# Mutational analysis of a minibinder against a DUF86 domain-containing protein

The target is a DUF86 domain-containing protein from a Chloroflexota bacterium.

Target sequence: MRLIRQKLVYLAERLEKLESFLVPSFEEYTKEPWRPAAVERMAQVVIDTIIGTNHILLRACNKPPAASSWDSFRRVRELGIINPELAKRFVKSYVGLRNRIVHLYEPLDDRRVFETVQKLVKDARGYLEEVAKFVESEEQSAEGGED

Starting minibinder: GIYRFTKEEAANEEALADAFMEIADKHGVNKALNALHKVLMEFKRNSAELYDKADAVFLEIVLLVPPDYKKNKKKIKKRLKKLAKLYQELEALQ

Structure prediction before any mutation:
Amino acid sequence: MRLIRQKLVYLAERLEKLESFLVPSFEEYTKEPWRPAAVERMAQVVIDTIIGTNHILLRACNKPPAASSWDSFRRVRELGIINPELAKRFVKSYVGLRNRIVHLYEPLDDRRVFETVQKLVKDARGYLEEVAKFVESEEQSAEGGED
Amino acid sequence: GIYRFTKEEAANEEALADAFMEIADKHGVNKALNALHKVLMEFKRNSAELYDKADAVFLEIVLLVPPDYKKNKKKIKKRLKKLAKLYQELEALQ
């Protein structure tokens, strides 16, 4: 569980920084070309940290490695670690966003990125909270608090 | 606009750092960041591996700008010198 806690601290730090670069309007988002580039990289880091945390969670629960990023969310949901709606949004929206960001030859839709990142910040915070609750519960059980 | 770094500036640690600060001090940090973003796009067009490294350094610079880039000039210059070293590697591949 120590490695998972380290990932959660890192995720919280990256998420705070990503949120600090959000602006209220699409016009402001595109005004300076450096901002979309920075936000895209920060969103990639947030999503990759969450996927990496999924893989560590599966190993900590003595489960086989996930076959894909999508599979990692499905498997963590099946363990009851994150709620089904949160897992669904990551699979349908944010894994795809991450893949498009790293795919250098495909153009990104700035408006779609702007809108999706607003939602990502909220859902990544939800992920952090749910995994933190799981880690806390597991540490209390490991300390032999059973009666 | 309309600010760019020459290839000679981008490949020279002191020159890139000085040119960035000149633009930022005289014309605003957003214009300096936009000029730097154009250098980042050269990496993207020419080497996926070097682009990934350069993009990570670019993000570090962006995070050092607020609230006032002047408080972090030394740290920003250090990252600009690292970016110039990566640009030298980019030129060596071409």

All structures and binding effects described here are computed predictions that only experiments could confirm.

## Trial 1: Leu33Gly

Leu33, in the binder's third helix, rests against the target's Trp34. Replacing it with glycine is expected to hurt binding severely. No reliable bound arrangement emerges, probably because glycine both removes a hydrophobic partner for the indole ring and destabilizes the helix. The starting design remains the parent sequence.

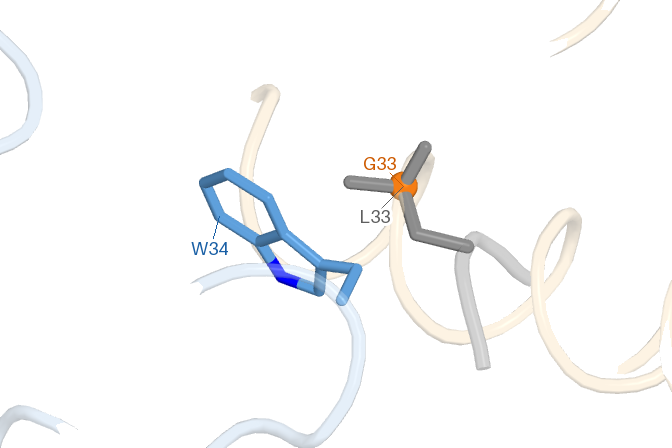
Leu33Gly beside the target's Trp34, with the old side chain in gray, the new one in orange and target residues in blue. Each close-up shows one of several predicted models, with close polar atoms joined by dashes; some don't hold up in repeat predictions, and the text doesn't count them.

## Trial 2: Ile2Val

Ile2 lies in the binder's N-terminal loop and makes no persistent contact with the target. Shortening it to valine is expected to help, and the mutation enters the parent sequence. Valine also stays clear of the target, so the contacts do not explain the gain.

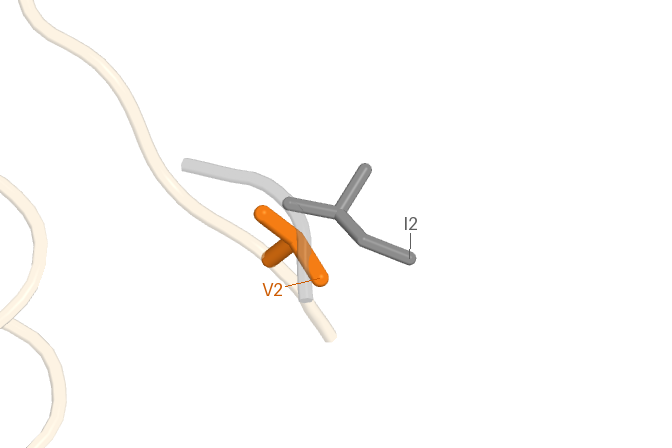
Ile2Val, with no target residue near enough to be drawn.

## Trial 3: Leu33Gly

The binder's Leu33, which contacts the target's Trp34, is again replaced by glycine, now with Val2 present. This is expected to hurt badly and is discarded. The complex once more cannot be modelled with confidence, suggesting that the need for this side chain is independent of the loop mutation.

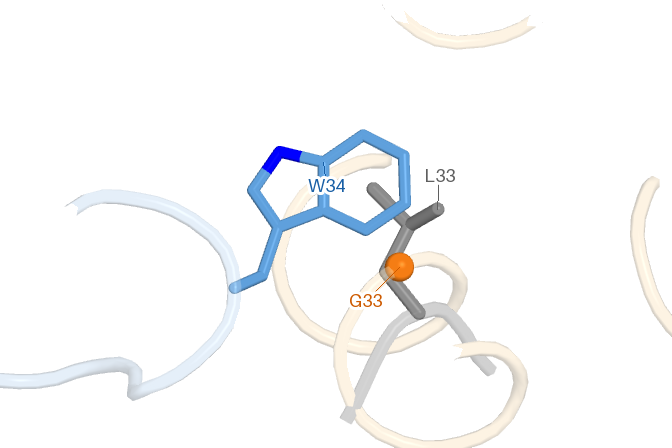
Leu33Gly next to the target's Trp34.

## Trial 4: Leu16Phe + Asp55Ser

Leu16, in the binder's second helix, has no lasting target contact, while Asp55, in the fourth, lies against the target's Arg41 and forms a salt bridge with it. Together the mutations are expected to help greatly, and both are carried forward.

Phe16 remains off the interface, and Ser55 hydrogen-bonds to Arg41. The binder's Phe58 gains contact with the target's Ala37 and Ala38, and its Pro66 with the target's Trp34. A smaller residue at 55 may let the helix sit closer while the binder's Asp52 still pairs with the arginine, but Phe16 could also contribute through the fold.

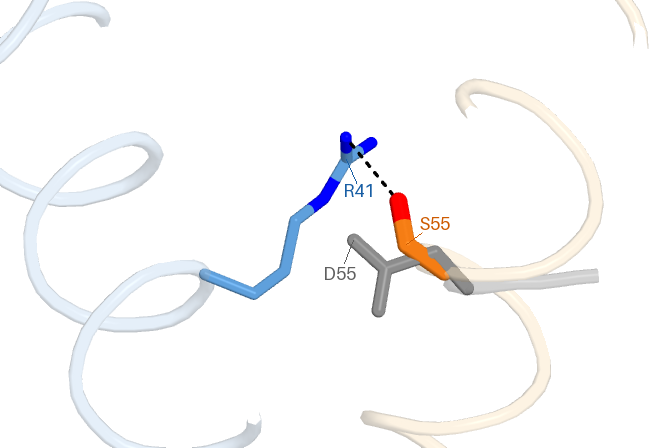
Asp55Ser with the target's Arg41.

## Trial 5: Leu40Ile

Leu40, in the binder's third helix, only grazes the target's Ala37. Isoleucine here is expected to hurt and is not retained. The light contact disappears, and the binder's Pro66 leaves the target's Trp34, although Ser55 now leans on the target's Arg41. Leucine may matter chiefly for the packing of the binder's own helices.

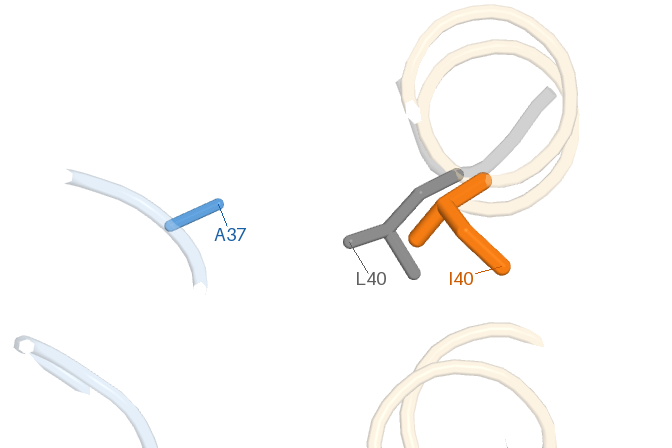
Leu40Ile near the target's Ala37.

## Trial 6: Asn34Asp + Ala56Asp

The binder's Asn34, in the third helix, hydrogen-bonds to the target's Glu32 and Trp34 backbone and touches its Pro33. Ala56, in the fourth, brushes the target's Arg41. The double mutation is expected to hurt, leaving the parent sequence unchanged.

Asp34 touches Glu32 and Pro33 but makes neither hydrogen bond. Asp56 forms a salt bridge with Arg41, and the binder's Asp52 adds a backbone hydrogen bond to it, while Ser55 loses its own and Pro66 parts from Trp34. Placing a carboxylate beside Glu32 is a plausible cost, though the two effects cannot be separated.

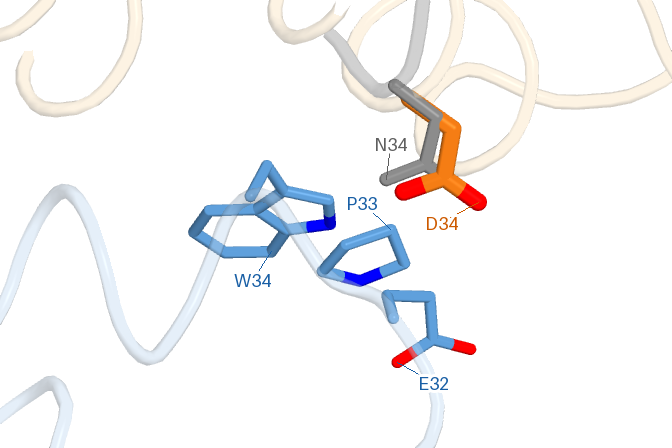
Asn34Asp with the target's Glu32, Pro33 and Trp34.

## Trial 7: Leu40Asn + Ala56Val

The binder's Leu40 and Ala56 make glancing contacts with the target's Ala37 and Arg41, respectively. Changing both is expected to hurt, and neither mutation is kept. The new side chains have no stable target contact, and the binder's Pro66 loses the target's Phe21 and Trp34. Asparagine and valine both suit helices less well than the residues they replace, so either may shift the binding face.

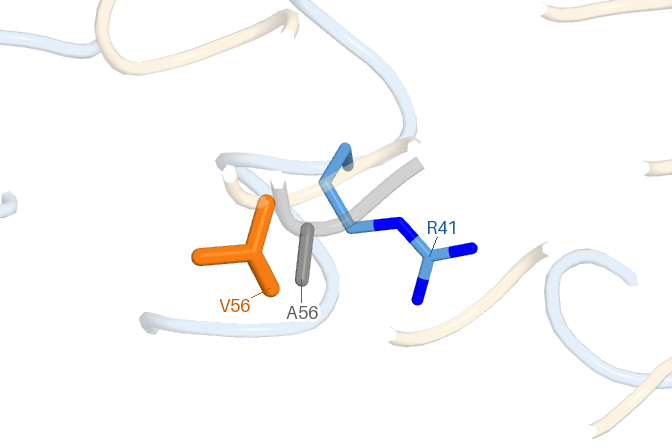
Ala56Val near the target's Arg41.

## Trial 8: Leu33Ile

Here the binder's Leu33, which lies against the target's Trp34, is exchanged for its isomer. The mutation is expected to hurt severely and is rejected. Ile33 still reaches Trp34, but the binder's Phe58 loses the target's Ala37 and Ala38, and Val62 also loses Ala38. Taken with the glycine results, this suggests that leucine's particular shape helps seat the neighboring helix.

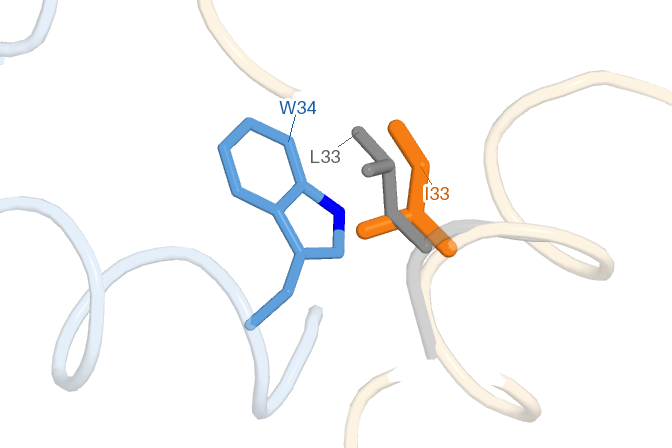
Leu33Ile against the target's Trp34.

## Trial 9: Leu59Tyr

Leu59, in the binder's fourth helix, sits against the target's Arg41 and Met42. Tyrosine is expected to hurt considerably, so leucine stays. The ring keeps both partners, and the contacts alone do not account for the loss. A rigid aromatic group may fit this space less well than leucine.

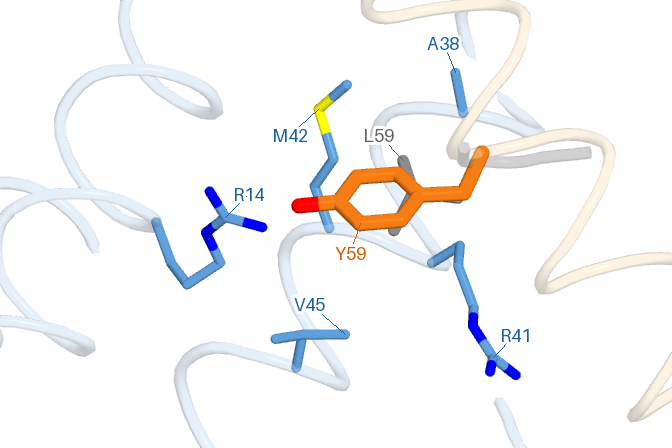
Leu59Tyr among the target's Arg14, Ala38, Arg41, Met42 and Val45.

## Trial 10: Asn34Tyr + Phe58His

The binder's Asn34 hydrogen-bonds to the target's Glu32 and Trp34 backbone, while Phe58, in the fourth helix, covers the target's Trp34, Ala37 and Ala38. This pair is expected to hurt heavily and is set aside. No dependable complex is predicted. Tyrosine probably cannot reproduce the amide's bonds, and histidine brings polarity to a hydrophobic patch; either could be responsible.

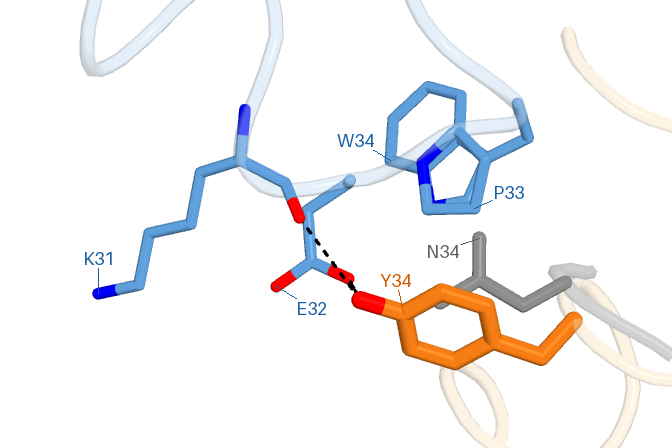
Asn34Tyr with the target's Lys31, Glu32, Pro33 and Trp34.

## Trial 11: Asn34Ile

The binder's Asn34, with its hydrogen bonds to the target's Glu32 and Trp34 backbone, is now mutated alone. Isoleucine is expected to hurt greatly and is not adopted. The binder again finds no convincing placement. Since aspartate, tyrosine and isoleucine all lack asparagine's amide, a compact group that both donates and accepts hydrogen bonds appears important here.

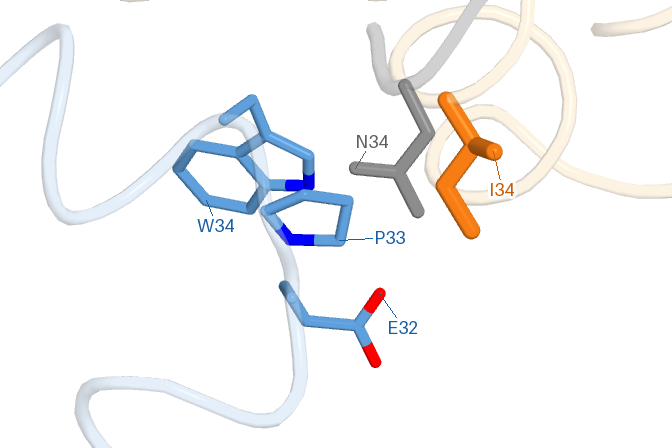
Asn34Ile beside the target's Glu32, Pro33 and Trp34.

## Trial 12: Ser55Gln

The binder's Ser55 forms a hydrogen bond with the target's Arg41. Lengthening it to glutamine is expected to hurt, and the parent sequence keeps serine. Gln55 lies against the arginine without bonding to it, perhaps because the longer side chain carries its polar group beyond the useful position.

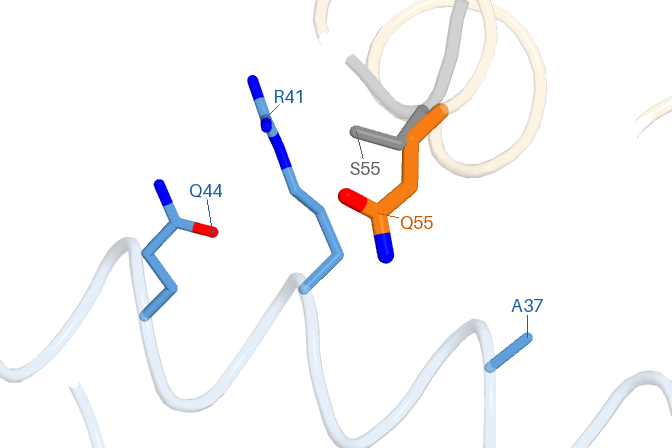
Ser55Gln with the target's Ala37, Arg41 and Gln44.

## Trial 13: Ser55Gly + Leu59Phe

The binder's Ser55 hydrogen-bonds to the target's Arg41, and Leu59, a helical turn away, contacts the target's Arg41 and Met42. The combination is expected to hurt markedly and is dropped. Gly55 scarcely reaches the arginine, whereas Phe59 retains both partners. The missing hydroxyl, a more flexible helix and an ill-fitting ring could each contribute.

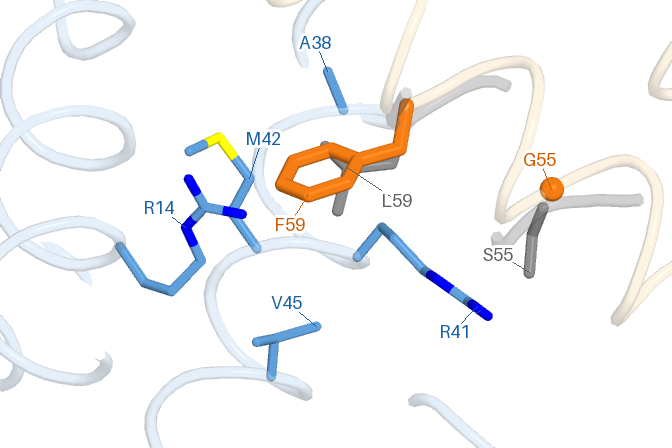
Ser55Gly + Leu59Phe with the target's Arg14, Ala38, Arg41, Met42 and Val45.

## Trial 14: Asn30Ala + Leu63Val

Asn30, in the binder's third helix, touches the target's Glu32 and hydrogen-bonds to its Trp34. Leu63, in the fourth, contacts the target's Lys17 and Met42 in this parent sequence. Shortening both is expected to hurt severely, so neither change is kept.

Ala30 keeps Glu32 but loses the hydrogen bond, and Val63 touches Phe21 in place of its former partners. The binder's Pro66 loses Trp34, while Asp52 and Ser55 gain interactions with the target's Arg41. Those gains apparently cannot offset the losses, which may stem from either mutation.

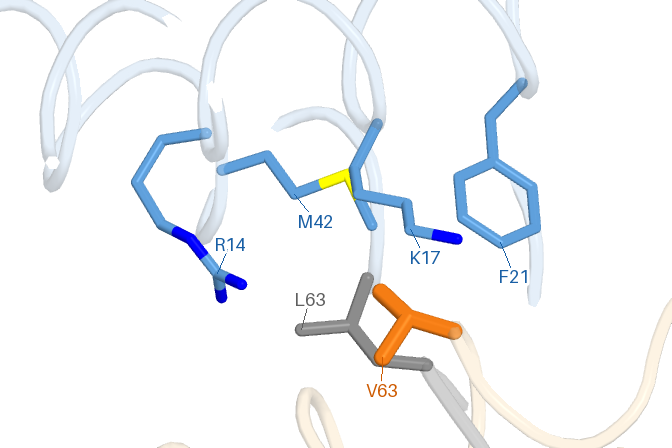
Leu63Val with the target's Arg14, Lys17, Phe21 and Met42.

## Trial 15: Arg4Ile + Lys70Pro

Neither Arg4, in the binder's N-terminal loop, nor Lys70, in its fifth helix, consistently contacts the target. These mutations are expected to make little difference, and the parent sequence stands. Both new residues stay off the interface, which probably explains the tolerance. The binder's Asp52 gains a backbone hydrogen bond to the target's Arg41, while Pro66 loses the target's Trp34.

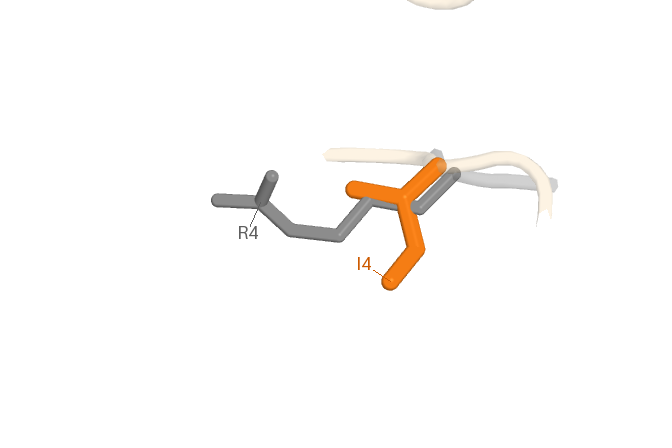
Arg4Ile, with no target residue within drawing range.

## Trial 16: Pro66Met

Pro66, toward the end of the binder's fourth helix, touches the target's Phe21 and Trp34. Methionine is expected to help and joins the parent sequence. It keeps both aromatic partners, while the binder's Leu59 gains the target's Ala38 and Asp52 forms a backbone hydrogen bond with the target's Arg41. The long, flexible side chain probably adapts better to the rings, and removing proline may also relax the helix.

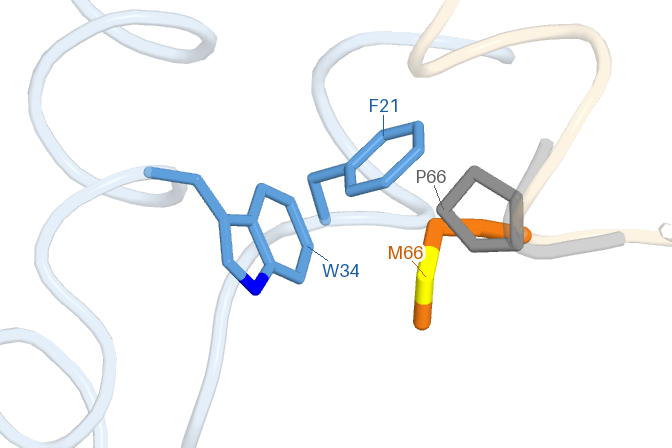
Pro66Met with the target's Phe21 and Trp34.

## Trial 17: Leu59Trp

The binder's Leu59 now contacts the target's Ala38, Arg41 and Met42. Enlarging it to tryptophan is expected to hurt badly, and leucine is retained. Trp59 keeps Arg41 and Met42 but loses Ala38, and the backbone hydrogen bond between the binder's Asp52 and Arg41 disappears. As with tyrosine, and possibly phenylalanine, the ring seems too bulky to seat well.

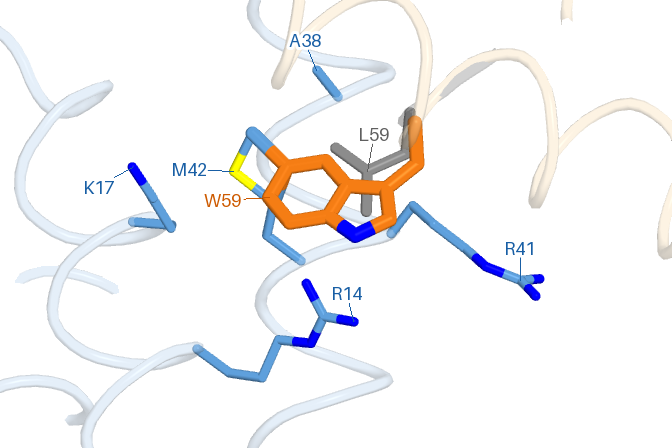
Leu59Trp among the target's Arg14, Lys17, Ala38, Arg41 and Met42.

## The resulting design

The best design carries Ile2Val + Leu16Phe + Asp55Ser + Pro66Met. It has a confidently modelled interface and is predicted to bind far better than the starting design.

Final sequence: GVYRFTKEEAANEEAFADAFMEIADKHGVNKALNALHKVLMEFKRNSAELYDKASAVFLEIVLLVMPDYKKNKKKIKKRLKKLAKLYQELEALQ

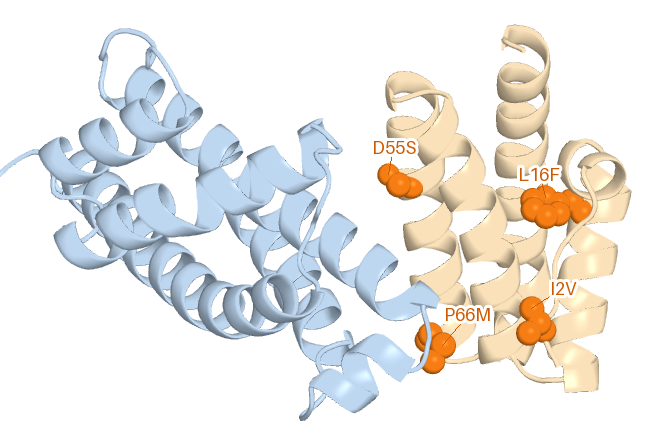
The final complex, with the target in pale blue, the binder in pale orange and side chains that differ from the start as orange spheres.

## What the predictions favor

The predictions favor hydrophobic cover for the target's Phe21, Trp34, Ala37, Ala38 and Met42, supplied by the binder's Leu33, Phe58, Leu59, Val62, Leu63 and Met66. Shape matters: leucine is preferred over glycine or isoleucine at 33 and over aromatic rings at 59, and methionine over proline at 66. Leucine is also favored at 40, on the margin of the interface.

Polar contacts flank this patch. The binder's Asn34 supplies an amide for the target's Glu32 and Trp34 backbone, and Asn30 hydrogen-bonds to Trp34. The target's Arg41 is met by an acid at binder position 52 and a small hydroxyl at 55. Evidence for positions 30, 58 and 63 comes only from paired mutations. The binder's His37 contacts the target's Pro33 and Trp34, and its Lys44 and Tyr51 contact the target's Leu104, but these and positions 52 and 62 remain untested.

The predictions argue against replacing the amide at 34, placing a long side chain at 55, or introducing glycine into the contact helices. An added salt bridge to Arg41 is not by itself a sign of improvement, and a mutation that keeps its own contacts can still cost those of its neighbors.